# A nanobody against mycobacterial pyridoxamine 5'-phosphate oxidase

The target was a Mycobacterium protein annotated as pyridoxamine 5'-phosphate oxidase. Its site combined strand residues such as Asp47, Arg122 and Thr126, loop residues including Pro64, Pro88 and Glu91, and a helix bearing Asp11 and Phe15.

Target sequence: MAQRELEELSDAECFELLATGRVGRLVYQDDLGPLAVPVNYAMAGHDIVLRVEGGAKQAAMAQPMLAFEVDHVDEGQQSAWSVLVRGPGAEVDMERIPALLREMDGHFPKPWALGIHNVWLRIVPTTITGRRLGGQRRSW

Starting nanobody: QVQLVESGGGLVRTGGSLRLSCAASGSISSLNVVKWYRQAPGLQREWIATIPQEGNNFYASSVEGRFTGSRENEETVYLYLNNLEPEDTAVYYCEVIVWGRAPSYWGQGTQVTVSS

Modelled complex:
């Protein structure tokens, strides 16, 4: 029986890991129930900034609380981590977009869906939790 | 319609302390999430703290351990600035997010100046 050590991450470690990723899952509700949608993202300070279709933004903004999940699995090294953020959605001020683009420059996400890139959504974290299996980052 | 007012800035010597206030008036009855930012001359606005109504406070590494946010009541949040350094000189702004509402709300800023 294989057993791996599971480590709970601090808030700081969670935000560090979020900063390394490019794709996460936006979790919200629609008429059929909960959805998890893969989206490109970047960090602006501690906020998560996404580009989504207008319909998805409308549904997400209608809710008091969203979730956002990012994970990484390295099967070769038998290591993994995941981070879960909860918090409200908020608009991205158009005046702030140039500053956000500069902050995202080295990690600007490529659009995964053809032609759907023109609306911005911000998730404002109020809780963050994370777990790591294998502890690889600390071994370096 | 909605007014956010930052106050409590001023001139202080290195090592000193200030208490900033973010207060709402008008149609906002609750500050669900308050975020603090600062902007030094010639620099971009920098996030420094997030103070949610529920959940944990978050701080930028540049201020963690020195700045502390607290909620006075549903309409007022404080940011305590301790052990101030000249590099903390900036205009400080609060942003308020209200659950399920349209754009967030911003104040006009309060100046903090730290002399050596």
């Amino acid at each position: 029986m294989a057993q791996r050590e599971l480590e709970e991450l601090s808030d700081a470690e969670c935000f560090e890991l979020l900063a390394t990723g490019r794709v996460g899952r936006l979790v919200y509700q629609d008429d059929l129930g909960p959805l998890a949608v893969p989206v490109n993202y970047a960090m602006a300070g501690h906020d998560i900034v996404l580009r989504v279709e207008g319909g998805a933004k409308q549904a997400a903004m209608a809710q008091p609380m969203l979730a956002f999940e990012v994970d990484h699995v390295d099967e070769g090294q038998q290591s993994a981590w995941s981070v879960l953020v909860r918090g409200p959605g908020a608009e991205v001020d158009m005046e702030r977009i140039p500053a956000l683009l500069r902050e995202m420059d080295g990690h600007f996400p490529k659009p995964w869906a053809l032609g759907i890139h023109n609306v911005w959504l911000r998730i404002v974290p109020t809780t963050i939790t994370g777990r790591r299996l294998g502890g690889q980052r600390r071994s370096w | 319609q909605v007014q956010l007012v930052e106050s409590g800035g001023g001139l202080v010597r290195t090592g000193g302390s200030l208490r900033l206030s973010c207060a709402a008036s008008g149609s906002i009855s609750s500050l669900n999430v308050v975020k603090w930012y600062r902007q030094a001359p010639g620099l971009q606005r920098e996030w420094i703290a997030t103070i949610p109504q529920e959940g944990n406070n978050f701080y930028a590494s540049s201020v963690e351990g020195r700045f502390t946010g607290s909620r006075e009541n549903e309409e007022t949040v404080y940011l305590y600035l301790n052990n101030l350094e000249p590099e903390d000189t900036a205009v400080y702004y609060c942003e308020v997010i209200v659950w399920g509402r349209a754009p967030s709300y911003w104040g006009q800023g309060t100046q903090v100046t730290v002399s050596s």

Residues are numbered sequentially along each chain, not by an antibody scheme. Every structure and outcome here was predicted by computation, and none was checked by experiment.

In the starting model, the nanobody's Lys35 and Glu95 formed salt bridges with the target's Asp47 and Arg122, respectively. Its CDR2 lay along the Thr126 strand, while CDR3 covered Pro64, Pro88 and Val124. Edits below refer to the nanobody, and their contact partners belong to the target. Each mutant was made from, and compared with, the current lead, initially the starting design.

## Across the three CDRs

Val33→Ser, Phe58→Lys and Gly100→Tyr together came out far behind in the prediction. Val33 in CDR1 had rested on Pro88, Phe58 in CDR2 had nestled among Asp11, Phe15 and Pro125 through Ile128, and Gly100 in CDR3 had grazed Met61. The mutant could not be placed reliably. Losing nonpolar surface was a plausible cause, but no single edit could be blamed.

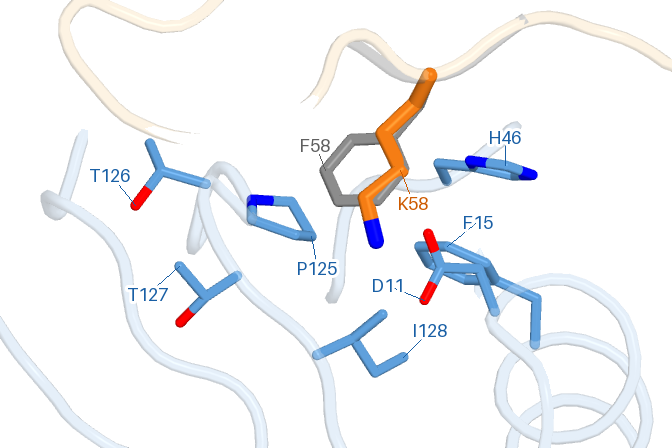
Phe58→Lys overlaid on the earlier pose near the target's Asp11, Phe15 and Pro125 through Ile128, with the old side chain gray, the new one orange and target residues blue. Each close-up shows one of several predicted models, with close polar atoms joined by dashes; the discussion ignores those that don't recur across predictions.

Gly100→Asp alone was predicted to be neutral. Like glycine, the aspartate only brushed Met61, suggesting that this edge position could accept a charge without having a use for it.

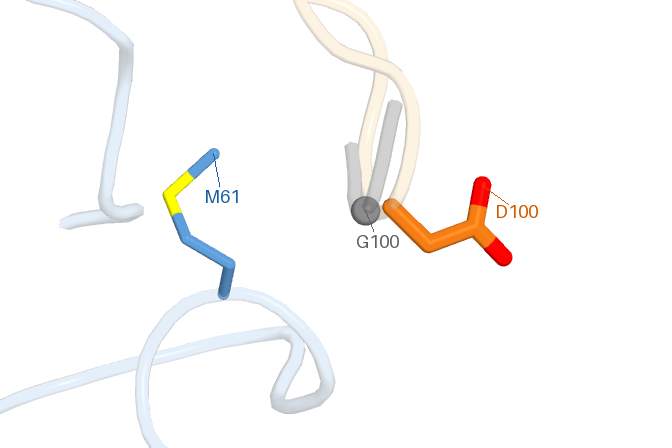
Gly100→Asp beside the target's Met61.

Glu54→Leu, in CDR2, also left the prediction about level. Both residues made only glancing contact with Thr126, so the leucine apparently found little surface against which to bury itself.

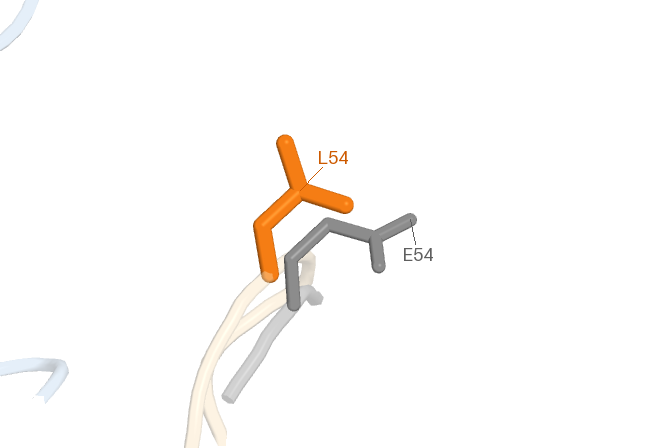
Glu54→Leu, with no target residue near enough to be drawn.

## Arg122 and the Thr126 strand

Glu95→Asp, at the base of CDR3, was predicted to be strongly deleterious. The glutamate had paired with Arg122, and the mutant gave no dependable model of the complex. Aspartate keeps the charge but is one methylene shorter, so the salt bridge probably depended on reach.

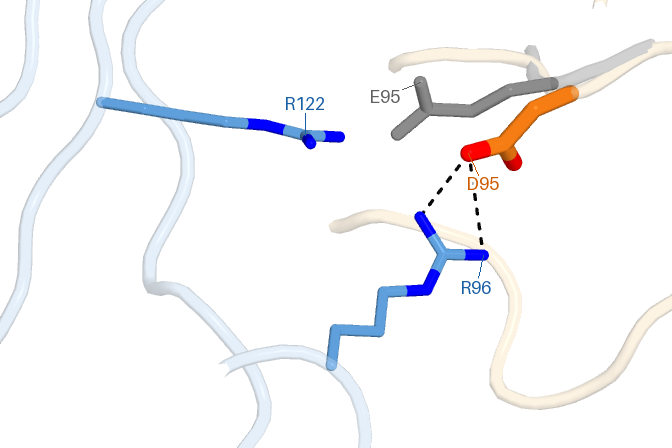
Glu95→Asp with the target's Arg96 and Arg122.

With Gly55→Asp, the design came out behind. Glycine had only skimmed Thr126 and Thr127. Aspartate pressed against Thr127, but the neighboring nanobody residue, Asn56, lost its backbone hydrogen bond to Thr126. Glycine permits backbone angles that other residues disfavor, and replacing it may have shifted the CDR2 turn.

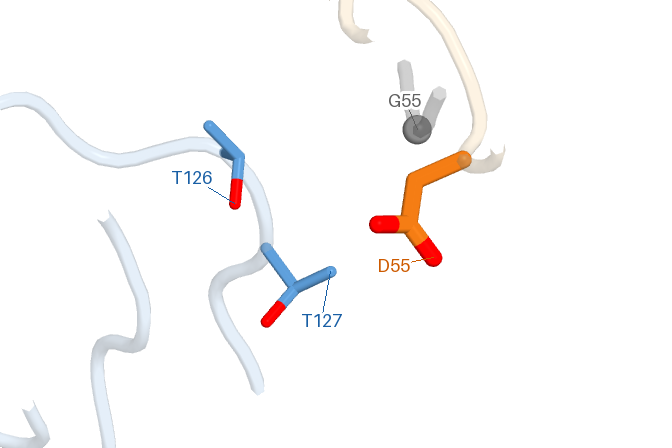
Gly55→Asp next to the target's Thr126 and Thr127.

Asn56→Glu fell far behind in the prediction. Asparagine had bonded to Thr126 backbone to backbone, which glutamate could in principle also do, yet no trustworthy pose emerged. Repulsion between the new carboxylate and the target's nearby Asp11 was a reasonable inference.

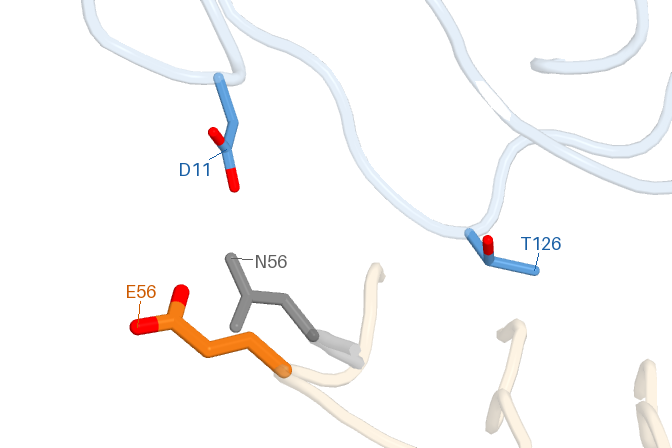
Asn56→Glu overlaid on the earlier pose, with the target's Asp11 and Thr126.

The combination of Phe58→Trp, Glu95→Tyr and Gly100→Ser was predicted to be severely deleterious. It enlarged the ring beside Phe15, removed the acidic partner of Arg122 and altered the edge near Met61, leaving the binding geometry uncertain. Losing the salt bridge might have sufficed, given the result with Asp95, but the other edits could have contributed.

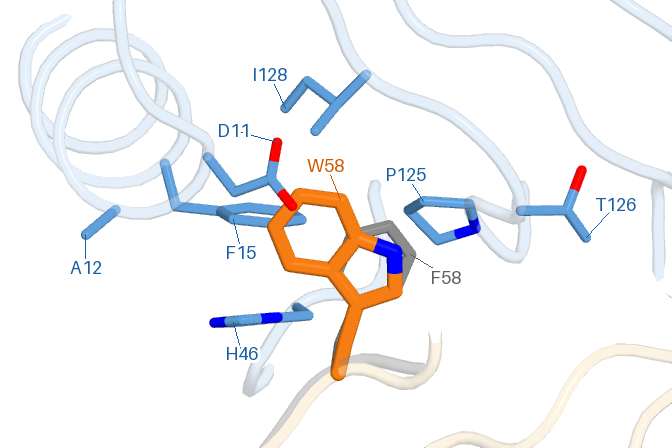
Phe58→Trp overlaid on the earlier pose among the target's Asp11, Phe15, His46, Thr126 and Ile128.

Glu54→Ile, Gly55→Asn and Arg101→Ile, made together, came out behind. Ile54 stayed as marginal to Thr126 as glutamate had been, and Ile101 in CDR3 gave up arginine's faint contact with Met61. Asn55 reached Thr127 and hydrogen-bonded to the Thr126 backbone, but Asn56 lost its own bond there and Phe58 lost touch with Thr127. The resemblance to Asp55 pointed toward the turn, without isolating it.

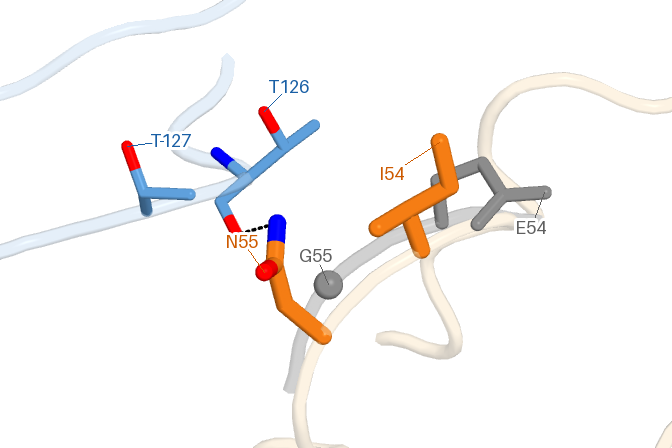
Gly55→Asn and Glu54→Ile alongside the target's Thr126 and Thr127.

## Around Pro64 and Pro88

A mutant carrying Gly55→Tyr, Trp99→Phe and Gly100→Val finished far behind in the prediction. Trp99 in CDR3 had covered Pro64 and Pro88, while the glycines had sat lightly by the Thr126 strand and Met61. No reliable pose was found. Bulky replacements for the glycines may have strained the loops, though this mutant could not separate the edits.

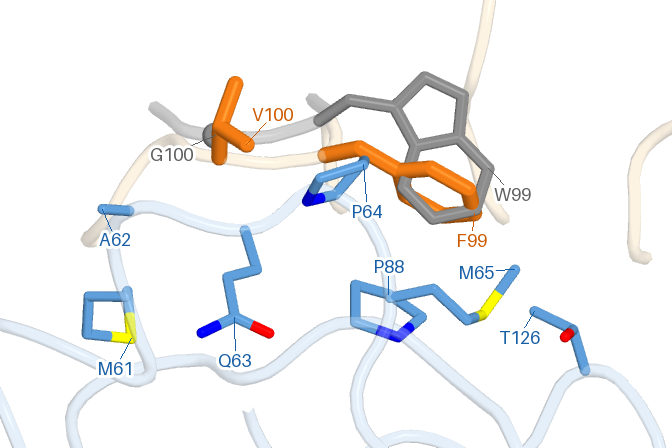
Trp99→Phe and Gly100→Val near the target's Met61, Pro64, Met65 and Pro88.

Val33→Leu was predicted to be strongly deleterious on its own. Valine had fitted against Pro88, whereas the leucine mutant could not be positioned with any certainty. Both side chains are hydrophobic, so valine's compact, β-branched shape probably mattered.

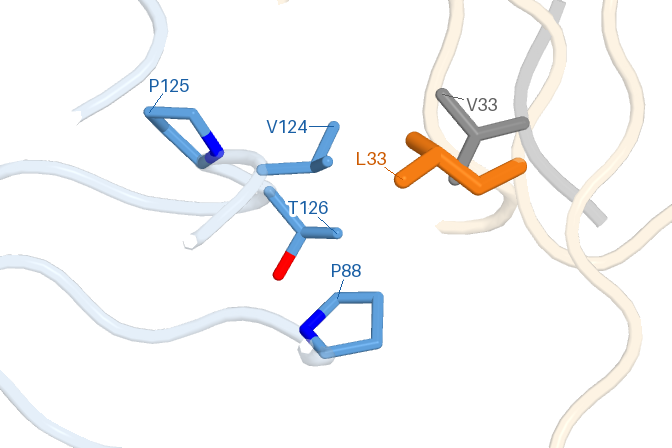
Val33→Leu amid the target's Pro88, Val124, Pro125 and Thr126.

Trp99→Phe by itself came out ahead and became the current lead. Phenylalanine kept the contacts with Pro64 and Pro88 and added Met65, while the nanobody's Asn56 gained a hydrogen bond to Asp11. Aromatic faces stack well against proline, and the smaller ring may have seated more easily. The earlier setback with this edit therefore seemed to involve the glycine substitutions.

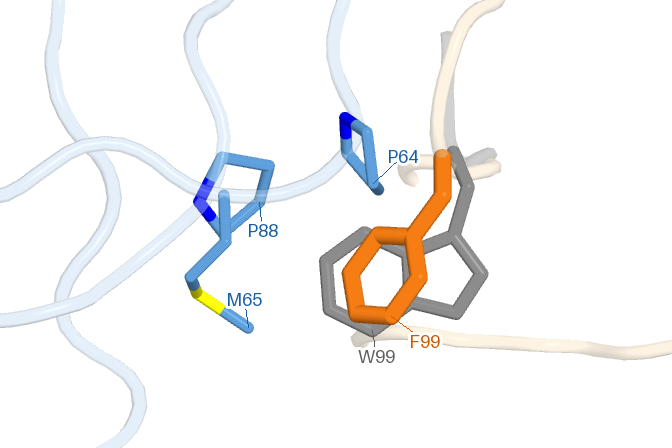
Trp99→Phe against the target's Pro64, Met65 and Pro88.

## The Glu91 edge and the CDR2 flank

Pro103→Leu, in CDR3, made little difference to the prediction and was not kept. Leucine leaned on Glu91, which proline had hardly reached, and the nanobody's Ala102 gained a backbone hydrogen bond to that residue. However, Asn56 lost its bonds to Asp11 and Thr126, so gains on one side may have offset losses on the other.

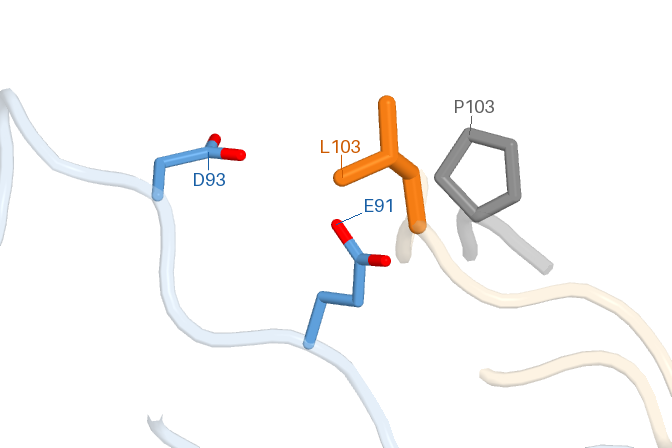
Pro103→Leu near the target's Glu91 and Asp93.

Phe99→Tyr, Arg101→Gln and Ala102→Gly were jointly predicted to be beneficial, and all were carried into the current lead. Tyrosine retained Pro64, Met65 and Pro88. Gln101 brushed Met61 and Gly89, where arginine had lacked a steady partner. Gly102 formed a backbone hydrogen bond with Glu91, replacing alanine's slight contacts with Glu91 and Met61. Asn56 again lost its bonds to Asp11 and Thr126, so these were evidently dispensable here. A more pliable CDR3 might explain the gain, but no individual edit could be credited.

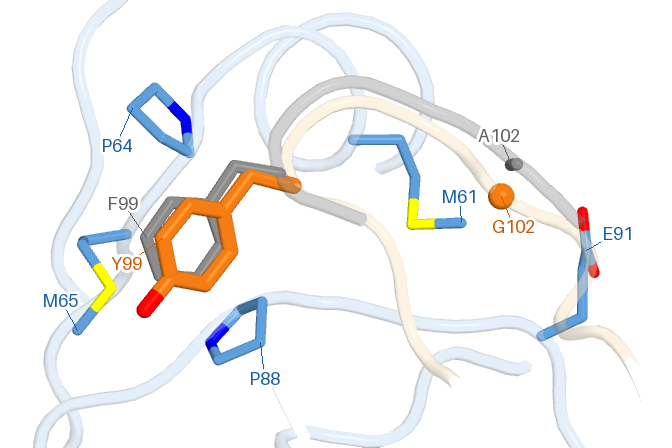
Phe99→Tyr and Ala102→Gly with the target's Met61, Pro64, Met65, Pro88 and Glu91.

Thr50→Phe, Gly55→Glu and Gly102→Asp put the design far behind. Thr50 in CDR2 had only grazed Pro125, Gly55 had skirted Thr126 and Thr127, and Gly102 had bonded to Glu91. The mutant yielded no credible pose. Crowding at position 50, a distorted turn at 55 and repulsion between Asp102 and Glu91 were all possible causes.

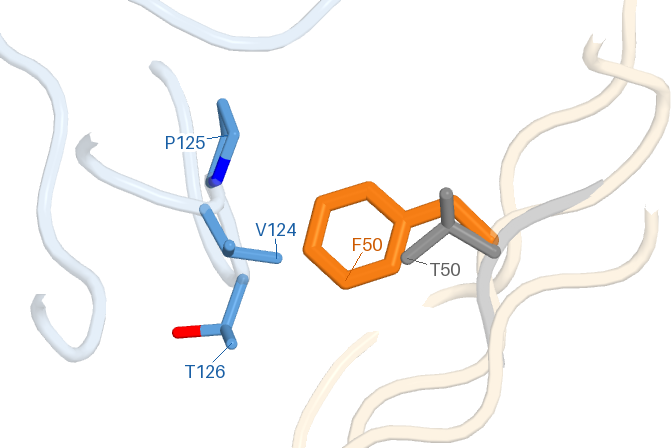
Thr50→Phe overlaid on the earlier pose beside the target's Val124, Pro125 and Thr126.

## Facing Asp11 and Ile128

Asn56→Arg was predicted to be beneficial, giving a new current lead. By then asparagine had only a slight contact with Thr126. Arginine lay against Asp11, formed a salt bridge with it and hydrogen-bonded to the Ile128 backbone, while the nanobody's Phe58 gained contact with His46. A long, positive side chain appeared to suit this acidic spot, consistent with the poor result for glutamate.

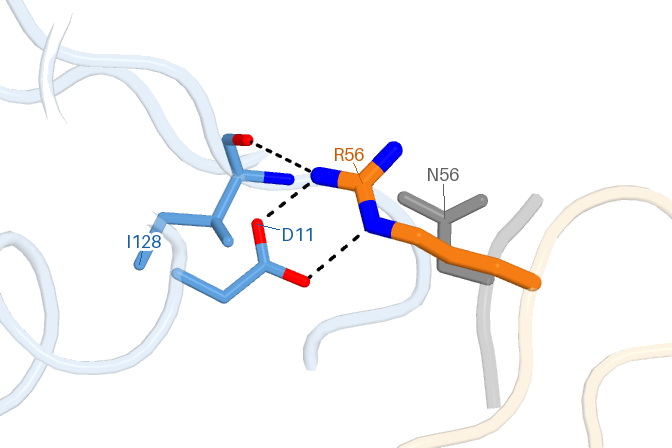
Asn56→Arg with the target's Asp11 and Ile128.

Phe58→Tyr came out behind in the prediction. The ring still met Asp11, Phe15, Thr126 and Ile128 and added a hydrogen bond to the Ile128 backbone, but it lost His46. Accommodating the hydroxyl may have displaced the ring or cost more in desolvation than the bond repaid.

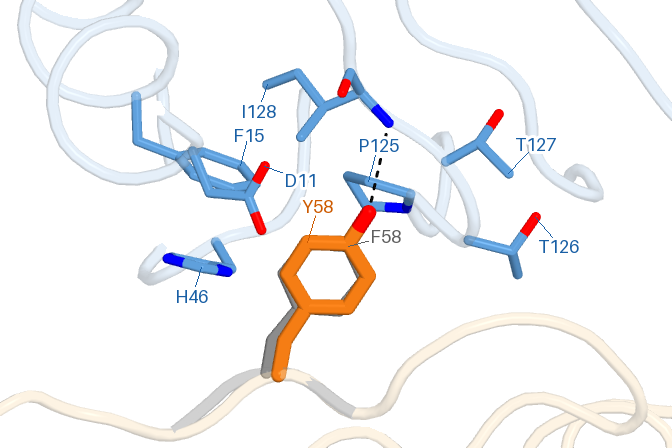
Phe58→Tyr among the target's Asp11, Phe15, His46, Thr126 and Ile128.

## CDR3 beside Glu91

Gly102→Ser was predicted to be neutral, and glycine stayed. Serine hydrogen-bonded to Glu91 in place of glycine's backbone-to-backbone link, apparently an even exchange.

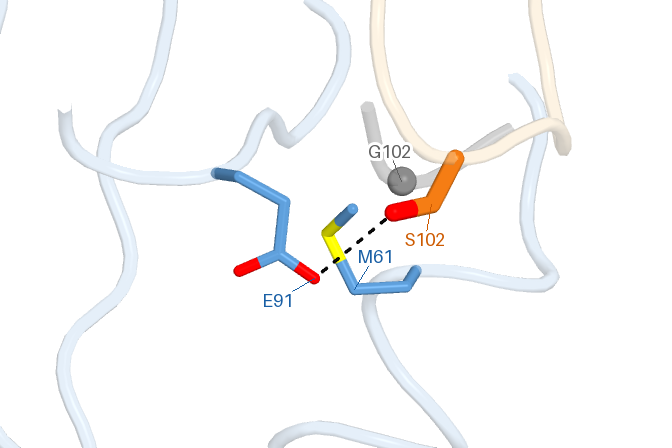
Gly102→Ser near the target's Met61 and Glu91.

## The assembled interface

The best design carried Asn56→Arg, Trp99→Tyr (by way of phenylalanine), Arg101→Gln and Ala102→Gly. It came out far ahead of the start, with a confidently predicted interface.

Final nanobody: QVQLVESGGGLVRTGGSLRLSCAASGSISSLNVVKWYRQAPGLQREWIATIPQEGRNFYASSVEGRFTGSRENEETVYLYLNNLEPEDTAVYYCEVIVYGQGPSYWGQGTQVTVSS

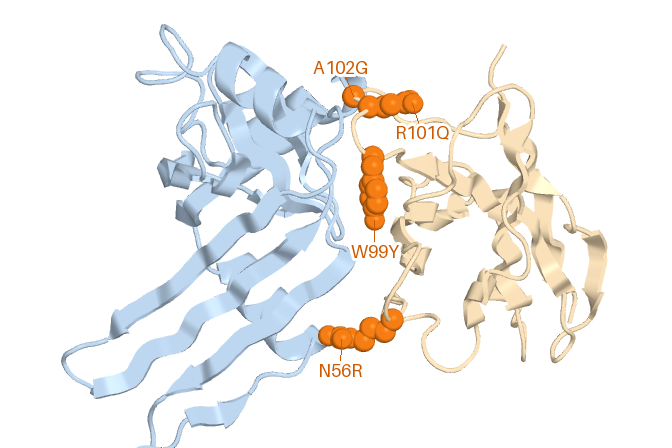
The final complex, with the target pale blue, the nanobody pale orange and side chains that differ from the start as orange spheres.

## What this target wants from a binder

The predictions favored well-placed opposite charges: Glu95, with its full reach, for the target's Arg122, and Arg56 for its Asp11. The nanobody's Lys35 and framework Arg45 also paired with Asp47 and Asp93, though neither was varied.

For packing, they favored a compact Val33 against the target's Pro88 and Thr126, an unsubstituted Phe58 ring among Phe15, His46 and Ile128, and phenylalanine or tyrosine at 99 over Pro64, Met65 and Pro88. The nanobody's Trp47, Pro52 and Ile97 supplied further contacts but were never edited. Glycine or serine at 102 could hydrogen-bond to the target's Glu91, while the single edits at 54, 100 and 103 changed little.

The models argued against shortening Glu95, enlarging Val33, adding a hydroxyl to Phe58 or placing an acid at 56. Every mutant that replaced Gly55 also fell behind, even when the new residue made additional contacts, so the predictions favored keeping that glycine.